# Side-chain replacements in a minibinder against a bacterial response regulator

## The starting design

The target is a bacterial two-component system response regulator, or possibly one domain of it, and the binder is a 68-residue miniprotein.

Target sequence: MNPKIMIVDDDQKLCDLYRAVFTAQGYKVCVAQNGEEALTKVTEEKPDLVLLDIMMPNIHGLHILDIMKATPEVSNTKIIMLTALSDEQTKEKAMAYGATDFIVKSETTMGEVLERVQKALTRG

Starting binder: SRRRRRLRSKIRIFRAQRRGLLRKRDRVQRRYDRTGSEEDRAELERIRDYIEILNELIAKKKRELRAA

Folding the sequences together gives this model.
Amino acid sequence: MNPKIMIVDDDQKLCDLYRAVFTAQGYKVCVAQNGEEALTKVTEEKPDLVLLDIMMPNIHGLHILDIMKATPEVSNTKIIMLTALSDEQTKEKAMAYGATDFIVKSETTMGEVLERVQKALTRG
Amino acid sequence: SRRRRRLRSKIRIFRAQRRGLLRKRDRVQRRYDRTGSEEDRAELERIRDYIEILNELIAKKKRELRAA
Repeated sequence: MNPKIMIVDDDQKLCDLYRAVFTAQGYKVCVAQNGEEALTKVTEEKPDLVLLDIMMPNIHGLHILDIMKATPEVSNTKIIMLTALSDEQTKEKAMAYGATDFIVKSETTMGEVLERVQKALTRG
Repeated sequence: SRRRRRLRSKIRIFRAQRRGLLRKRDRVQRRYDRTGSEEDRAELERIRDYIEILNELIAKKKRELRAA
């Protein structure tokens, strides 16, 4: 089984990088570059895990997280926040809203992101 | 057409998300009625904002469907 990762980030270059890296590791990958796309694609693509940025125009990632967790069809989807924001209050909110993990982009290597995703997918 | 089918599918998705929020609102409202807590009041306010986001997304897709 090849798990499917959805990457939600408005930075096209970053999405292309993550797609290449996760595809090389054998994952299926889909991308959403805004909140509207994320909200539709989570149902259309049924990813096993979502890497979700918080700071996006119009619909913030914390709002997307909260909406997904309130939607029974996708409430069990694992969601890892992957964001430039590092403040403790934002992390506490994300975890309280049901995020599986919270990763600060500037403090985390690509290898560490892969490990955290793999751990989230293999641990129930 | 395929574009019209995709737009209707997106509307259906957003409506399902809105239904989930409405059910959550009802649960949190009942809890707030018992507790009076600021945390529950703040959560109800957030849910109202999320419902409005979905209302706007649905309205946008309906406008696109009429133009398709």

Every structure and binding outcome here comes from computation rather than experiment.

Two binder helices meet a largely helical patch of the target. On helix 1, Lys10, Ile13 and Phe14 gather around target Thr40, Gln17 hydrogen-bonds to the backbone of Leu39, Leu21 rests on Ala70, and Lys24 pairs with Asp66. On helix 2, Arg46 and Tyr50 also engage target Asp66, Ile53 lies against Ile59, and Leu57, Lys60 and Lys61 surround Glu36.

Each mutant is made from, and compared with, the best design so far, called the incumbent.

## K10F/Q17W

The predicted affinity of K10F/Q17W comes out far behind the starting design, which remains the incumbent. Binder Lys10 and Gln17, which lie against target Thr40 and Leu39 respectively, both become aromatic, and no reliable pose emerges. Tryptophan may be too bulky here, but the two effects cannot be separated.

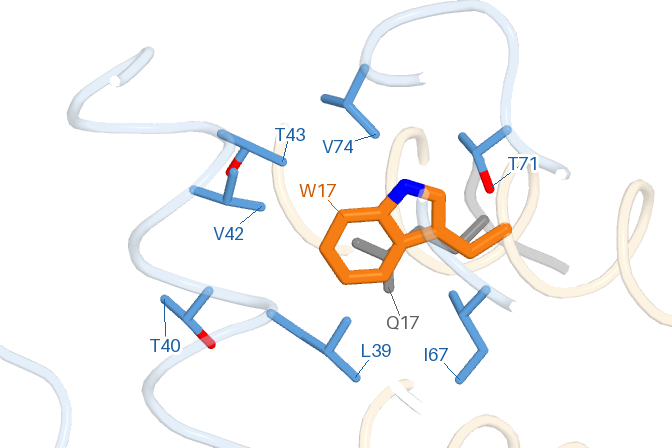
Q17W near target Leu39, Ile67 and Thr71, with the old side chain gray, the new one orange and target residues blue. Each close-up shows one of several predicted models, with close polar atoms joined by dashes; only those that persist from model to model count as bonds in the text.

## R4K

With R4K in place, the binder is predicted to bind about as before, and the incumbent stands. Neither side chain keeps a lasting contact with the target, and the positive charge is conserved.

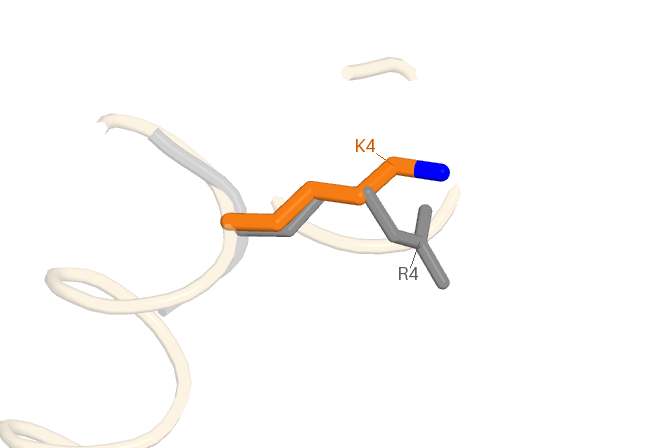
R4K, with no target residue close enough to draw.

## G20A

The G20A replacement enhances predicted affinity and becomes the incumbent. Binder Gly20 only grazes target Ala70, whereas alanine also brushes Thr71 and Pro72. Elsewhere, binder Phe14 gains contact with target Glu36, while Leu21 eases off Ala70. Alanine favors a helix more than glycine does, so it may steady helix 1 as well as adding a little surface.

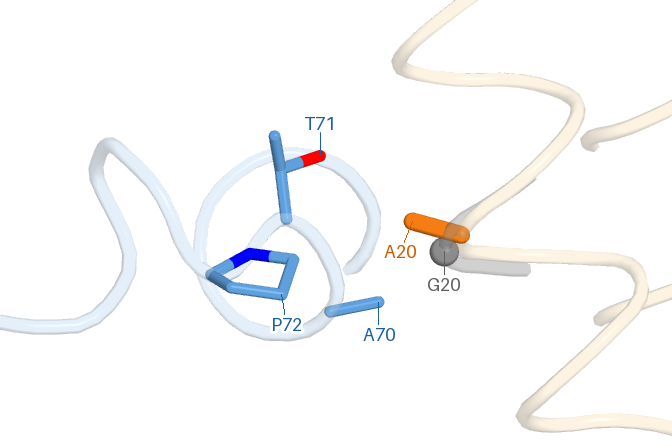
G20A beside target Ala70, Thr71 and Pro72.

## K10L

For modelled binding, K10L is detrimental, and it is set aside. Leucine lies against target Thr40 just as lysine does, but binder Gln17 loses its packing on Leu39. Lysine's charge may suit a position close to the acidic target Glu44.

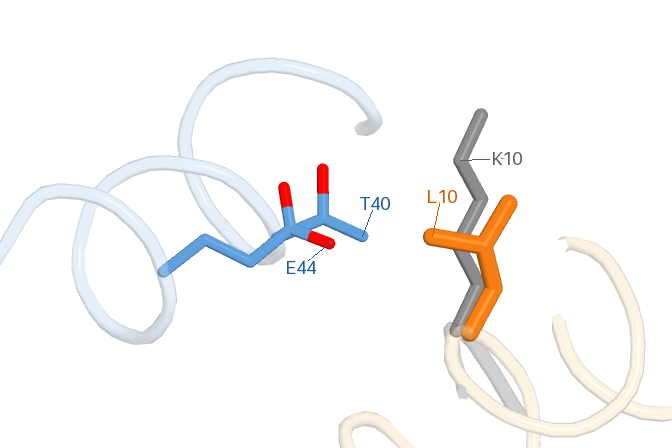
K10L near target Thr40 and Glu44.

## F14S/K60N

The model estimates that F14S/K60N greatly diminishes binding, so the incumbent stays. The ring of binder Phe14 covers target Glu36 and Thr40, whereas serine scarcely reaches Thr40. Asn60, shorter than lysine and uncharged, gives up the salt bridge to Glu36. Either loss could contribute.

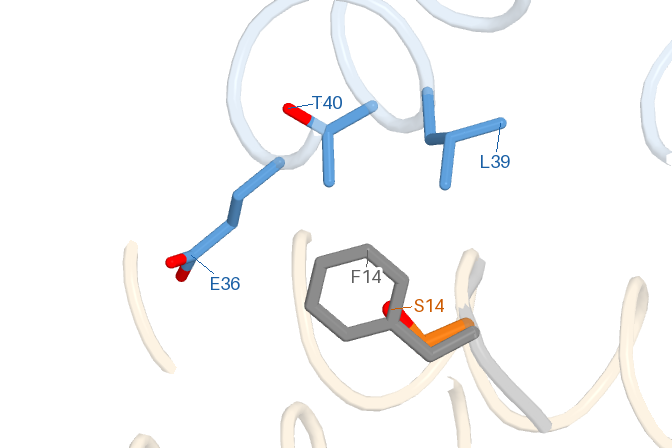
F14S near target Glu36, Leu39 and Thr40.

## I13M/R46K

Set against the incumbent, I13M/R46K falls far behind in predicted affinity and is dropped. Binder Met13 keeps isoleucine's contacts with target Thr40, Thr43 and Glu44. Lys46 preserves the salt bridge to Asp66 but loses arginine's hydrogen bond and packing with Tyr97. This points toward position 46, without clearing methionine.

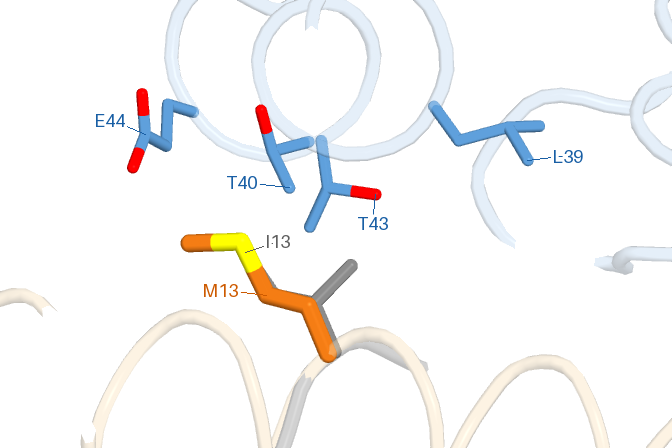
I13M near target Thr40, Thr43 and Glu44.

## Q17K/Y50F

Carrying Q17K/Y50F, the binder is expected to bind far more loosely, and neither replacement is kept. The first puts a charge where the binder meets the nonpolar target Leu39, and the second removes the hydroxyl that bonds to Asp66. With no dependable pose, the contacts cannot assign the cause.

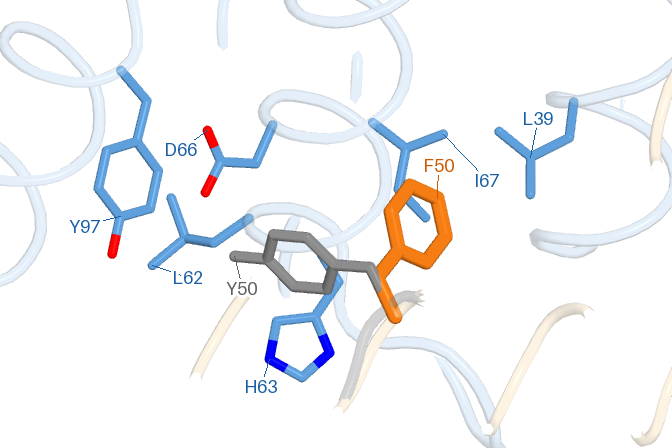
Y50F laid onto the earlier design's pose, near target His63, Asp66 and Ile67.

## R46M

The R46M replacement sharply reduces predicted affinity and is discarded. Methionine is long but uncharged, so the binder loses its salt bridge to target Asp66 and its hydrogen bond to Tyr97, which it now only skims. This lone replacement suggests that arginine's guanidinium group matters greatly.

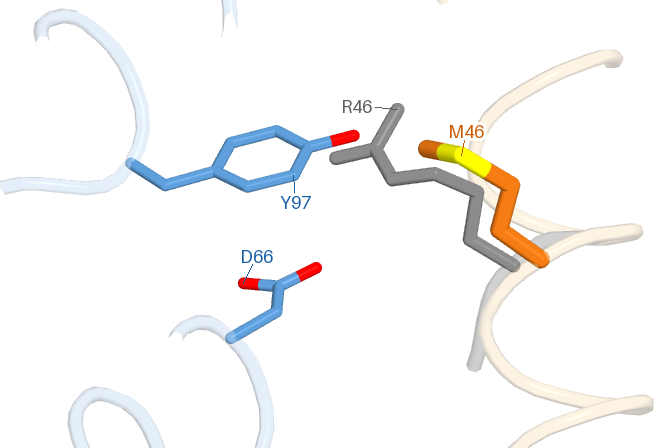
R46M beside target Asp66 and Tyr97.

## R46W

As far as computed binding goes, R46W is highly detrimental, leaving the incumbent in place. The mutant has no convincing pose. Tryptophan offers a broad, flat surface, but apparently cannot stand in for an arginine that both pairs with target Asp66 and bonds to Tyr97.

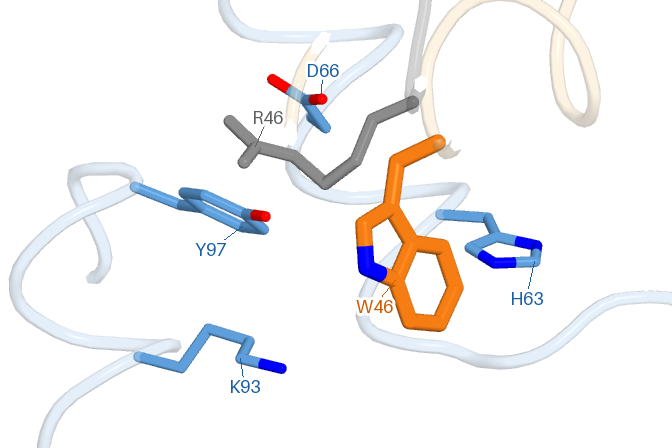
R46W among target His63, Asp66, Lys93 and Tyr97.

## R46G/K60P

By the model's estimate, R46G/K60P weakens binding severely and is not retained. Binder position 46 lets go of target Asp66 and Tyr97, and position 60 lets go of Glu36. Both new residues also tend to destabilize helices. Binder Lys24 picks up a salt bridge to Asp66, evidently too little to compensate.

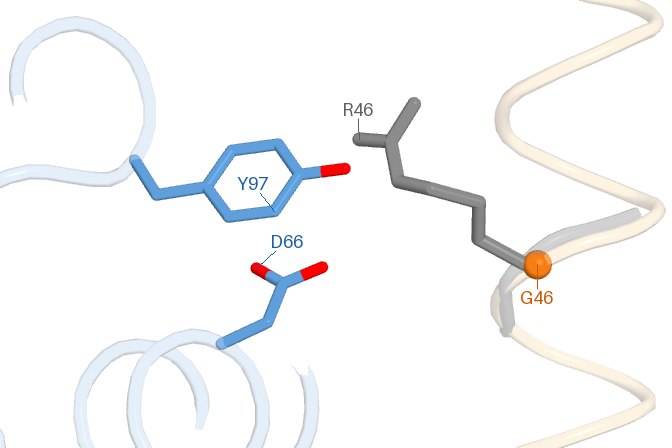
R46G near target Asp66 and Tyr97.

## I53T/L57Q

The predicted affinity of I53T/L57Q trails that of the incumbent, which stays. Binder Thr53 still meets target Ile59, but Gln57 keeps only Glu36 of leucine's partners, losing Ile59. Binder Lys10 gains a salt bridge to Glu44, and Phe14 reaches Leu39. Reduced hydrophobic cover for Ile59 plausibly outweighs those gains.

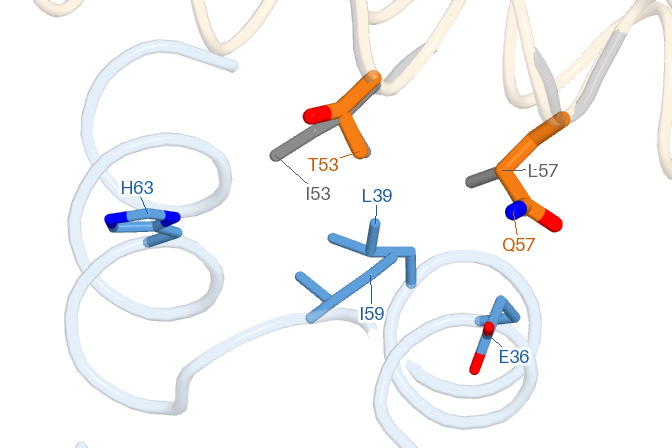
I53T/L57Q near target Glu36, Leu39, Ile59 and His63.

## L54I

With L54I, modelled binding is essentially unchanged, and leucine stays. Both isomers make only glancing contact with target Leu39. Binder Lys10 gains a salt bridge to Glu44, while Phe14 and Gln17 lose packing on Glu36 and Leu39 respectively, shifts that may cancel.

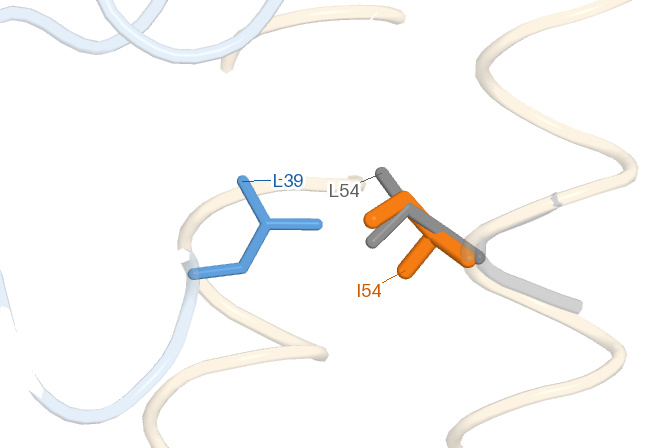
L54I beside target Leu39.

## Q17M/K60L

The Q17M/K60L pair is about neutral for predicted affinity and is not adopted. Binder Met17 forfeits the hydrogen bond to the backbone of target Leu39 but packs against Leu39 and Thr71. Leu60 gives up the salt bridge to Glu36. Either these polar contacts are dispensable or the new packing offsets their loss.

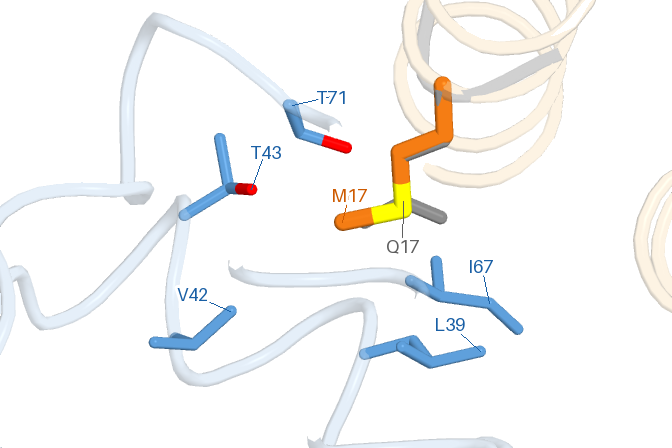
Q17M near target Leu39, Ile67 and Thr71.

## I13H/Y50F

For predicted binding, I13H/Y50F is very unfavorable, and the incumbent holds. A polar ring replaces the binder isoleucine lying across target Thr40, Thr43 and Glu44, while position 50 again loses its hydroxyl. No trustworthy pose remains to show which matters more.

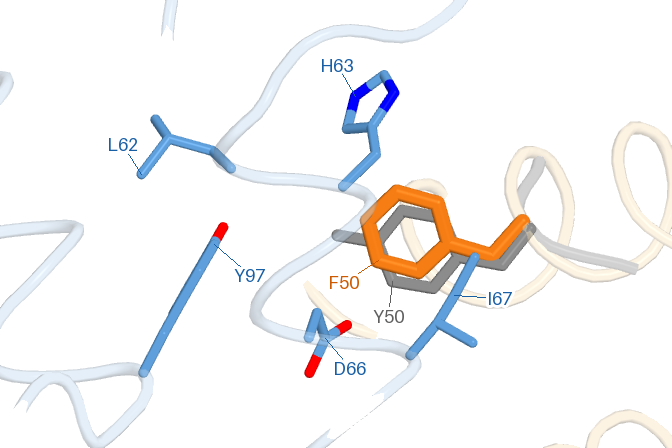
Y50F near target His63, Asp66 and Ile67.

## F14K/K61N

The model indicates that F14K/K61N lowers affinity, so it is passed over. Binder Lys14 still lies against target Glu36 and now hydrogen-bonds to Thr40, but Lys10 slips off Thr40. Asn61 trades a salt bridge to Glu36 for a hydrogen bond. The new bonds seem a poor exchange for aromatic packing and charge pairing.

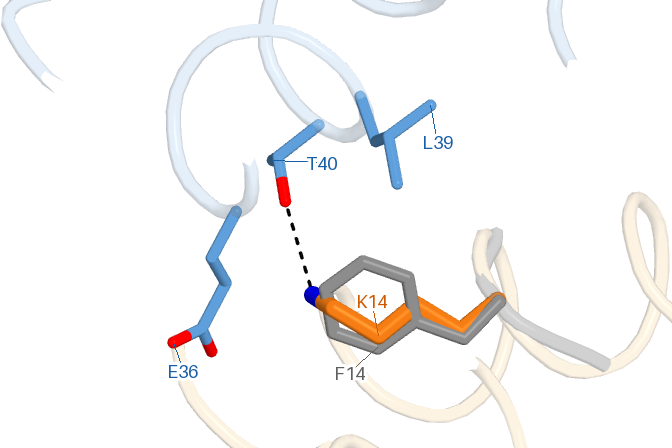
F14K near target Glu36, Leu39 and Thr40.

## Y50F/I53V

In predicted affinity, Y50F/I53V ranks far below the incumbent and is rejected. Binder Phe50 stays against target His63 and Asp66 but loses the hydrogen bond to Asp66 and the packing on Ile67. The smaller Val53 still meets Ile59. Every mutant containing Y50F fares much worse, which implicates the hydroxyl, although Y50F is never tested alone.

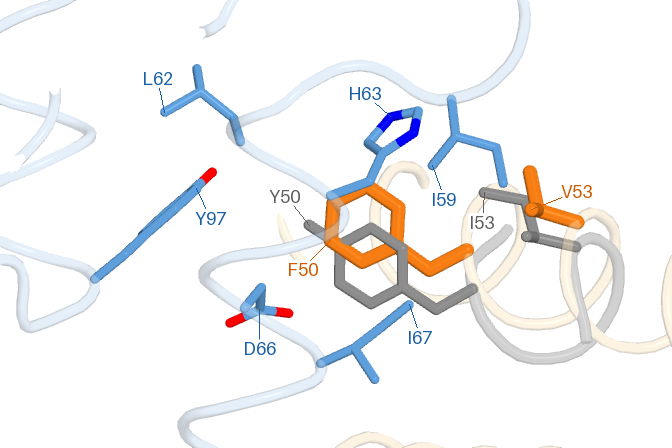
Y50F/I53V near target Ile59, His63, Asp66 and Ile67.

## L21H

Given L21H, the binder is predicted to hold the target far more loosely, so leucine remains. Binder Leu21 only lightly touches target Ile67 and Ala70, yet the mutant has no credible pose. Such faint contacts do not explain the loss, though a polar ring may fit badly beside these nonpolar residues.

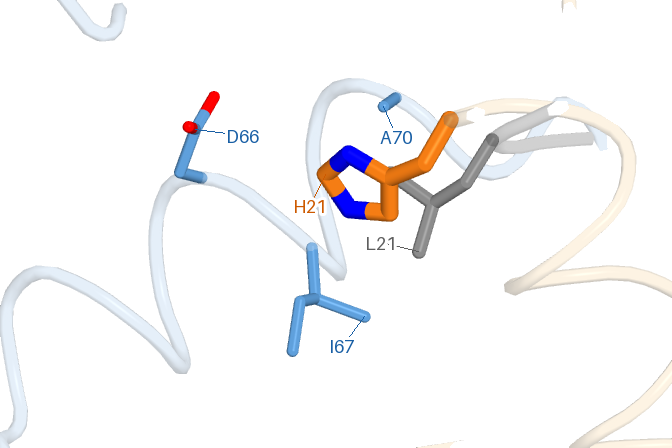
L21H near target Asp66, Ile67 and Ala70.

## I13Q/K24F

The I13Q/K24F pair greatly reduces expected affinity and is not carried forward. Glutamine makes the binder's contact with target Thr40, Thr43 and Glu44 more polar, and phenylalanine removes a positive charge from the vicinity of Asp66. The pose becomes uncertain, so neither can be singled out.

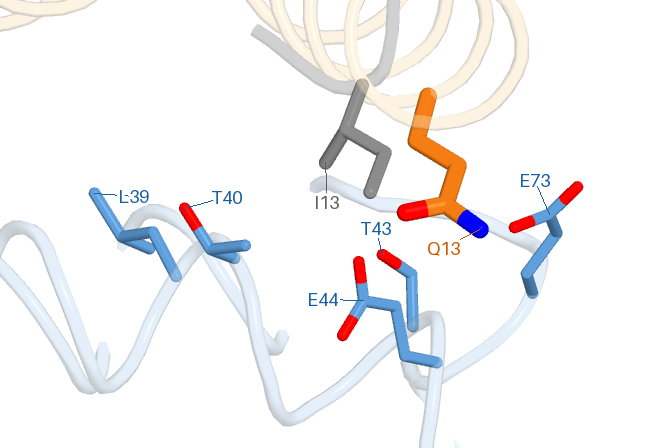
I13Q near target Thr40, Thr43 and Glu44.

## A16M/Q17F

For predicted binding, A16M/Q17F is beneficial, and it becomes the incumbent. Binder Ala16 has no persistent target contact, whereas methionine reaches Glu73. Phe17 gives up glutamine's backbone hydrogen bond but packs against Leu39, Ile67, Thr71 and Val74, and binder Ala20 settles onto Thr71. The ring probably suits this largely hydrophobic hollow, although the two replacements share the credit.

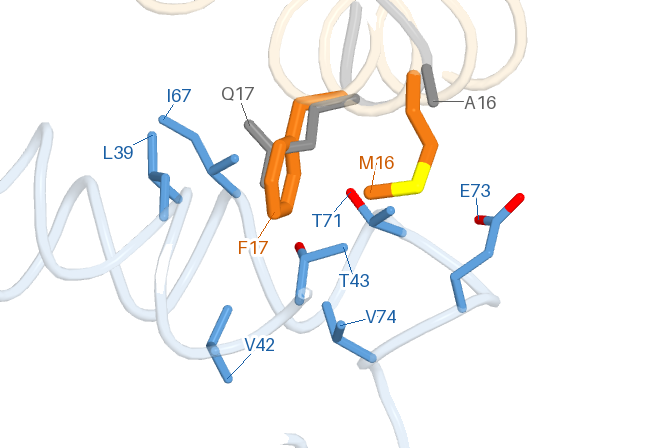
A16M/Q17F among target Leu39, Ile67, Thr71, Glu73 and Val74.

## What the target asks of a binder

The best design overall combines A16M, Q17F and G20A. It has a confidently modelled interface and is predicted to bind far better than the starting design.

Final binder: SRRRRRLRSKIRIFRMFRRALLRKRDRVQRRYDRTGSEEDRAELERIRDYIEILNELIAKKKRELRAA

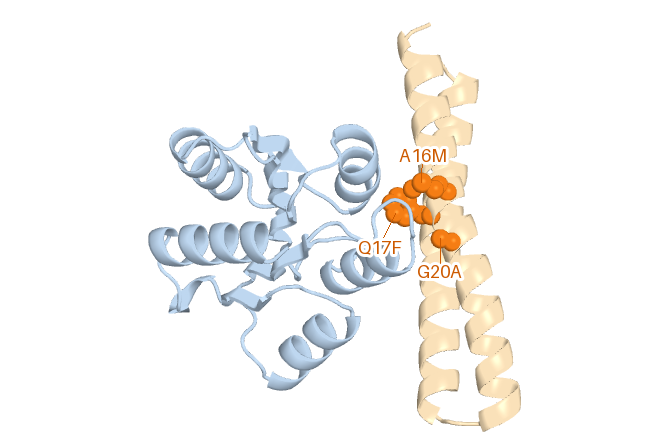
The final complex, with the target pale blue, the binder pale orange and side chains that differ from the start as orange spheres.

On binder helix 1, the predictions favor nonpolar packing: Ile13 and Phe14 around target Thr40, Phe17 in the hollow between Leu39 and Val74, Met16 reaching Glu73, and a small Ala20 against Thr71. They also prefer lysine to leucine at position 10, and leucine to histidine at 21.

On helix 2, they favor specific polar chemistry. Arg46 engages both target Asp66 and Tyr97, and no alternative tried preserves predicted binding. Tyr50 appears to need its hydroxyl for Asp66. Hydrophobic Ile53 and Leu57 suit the area around target Ile59, while Lys60 and Lys61 complement Glu36, though the need for each lysine is less certain.

The predictions argue against replacing binder Arg46 or putting histidine at 21. More tentatively, since the evidence comes from paired replacements, they discourage removing the Tyr50 hydroxyl, placing tryptophan or lysine at 17, and introducing polar side chains at 13, 14, 53 or 57.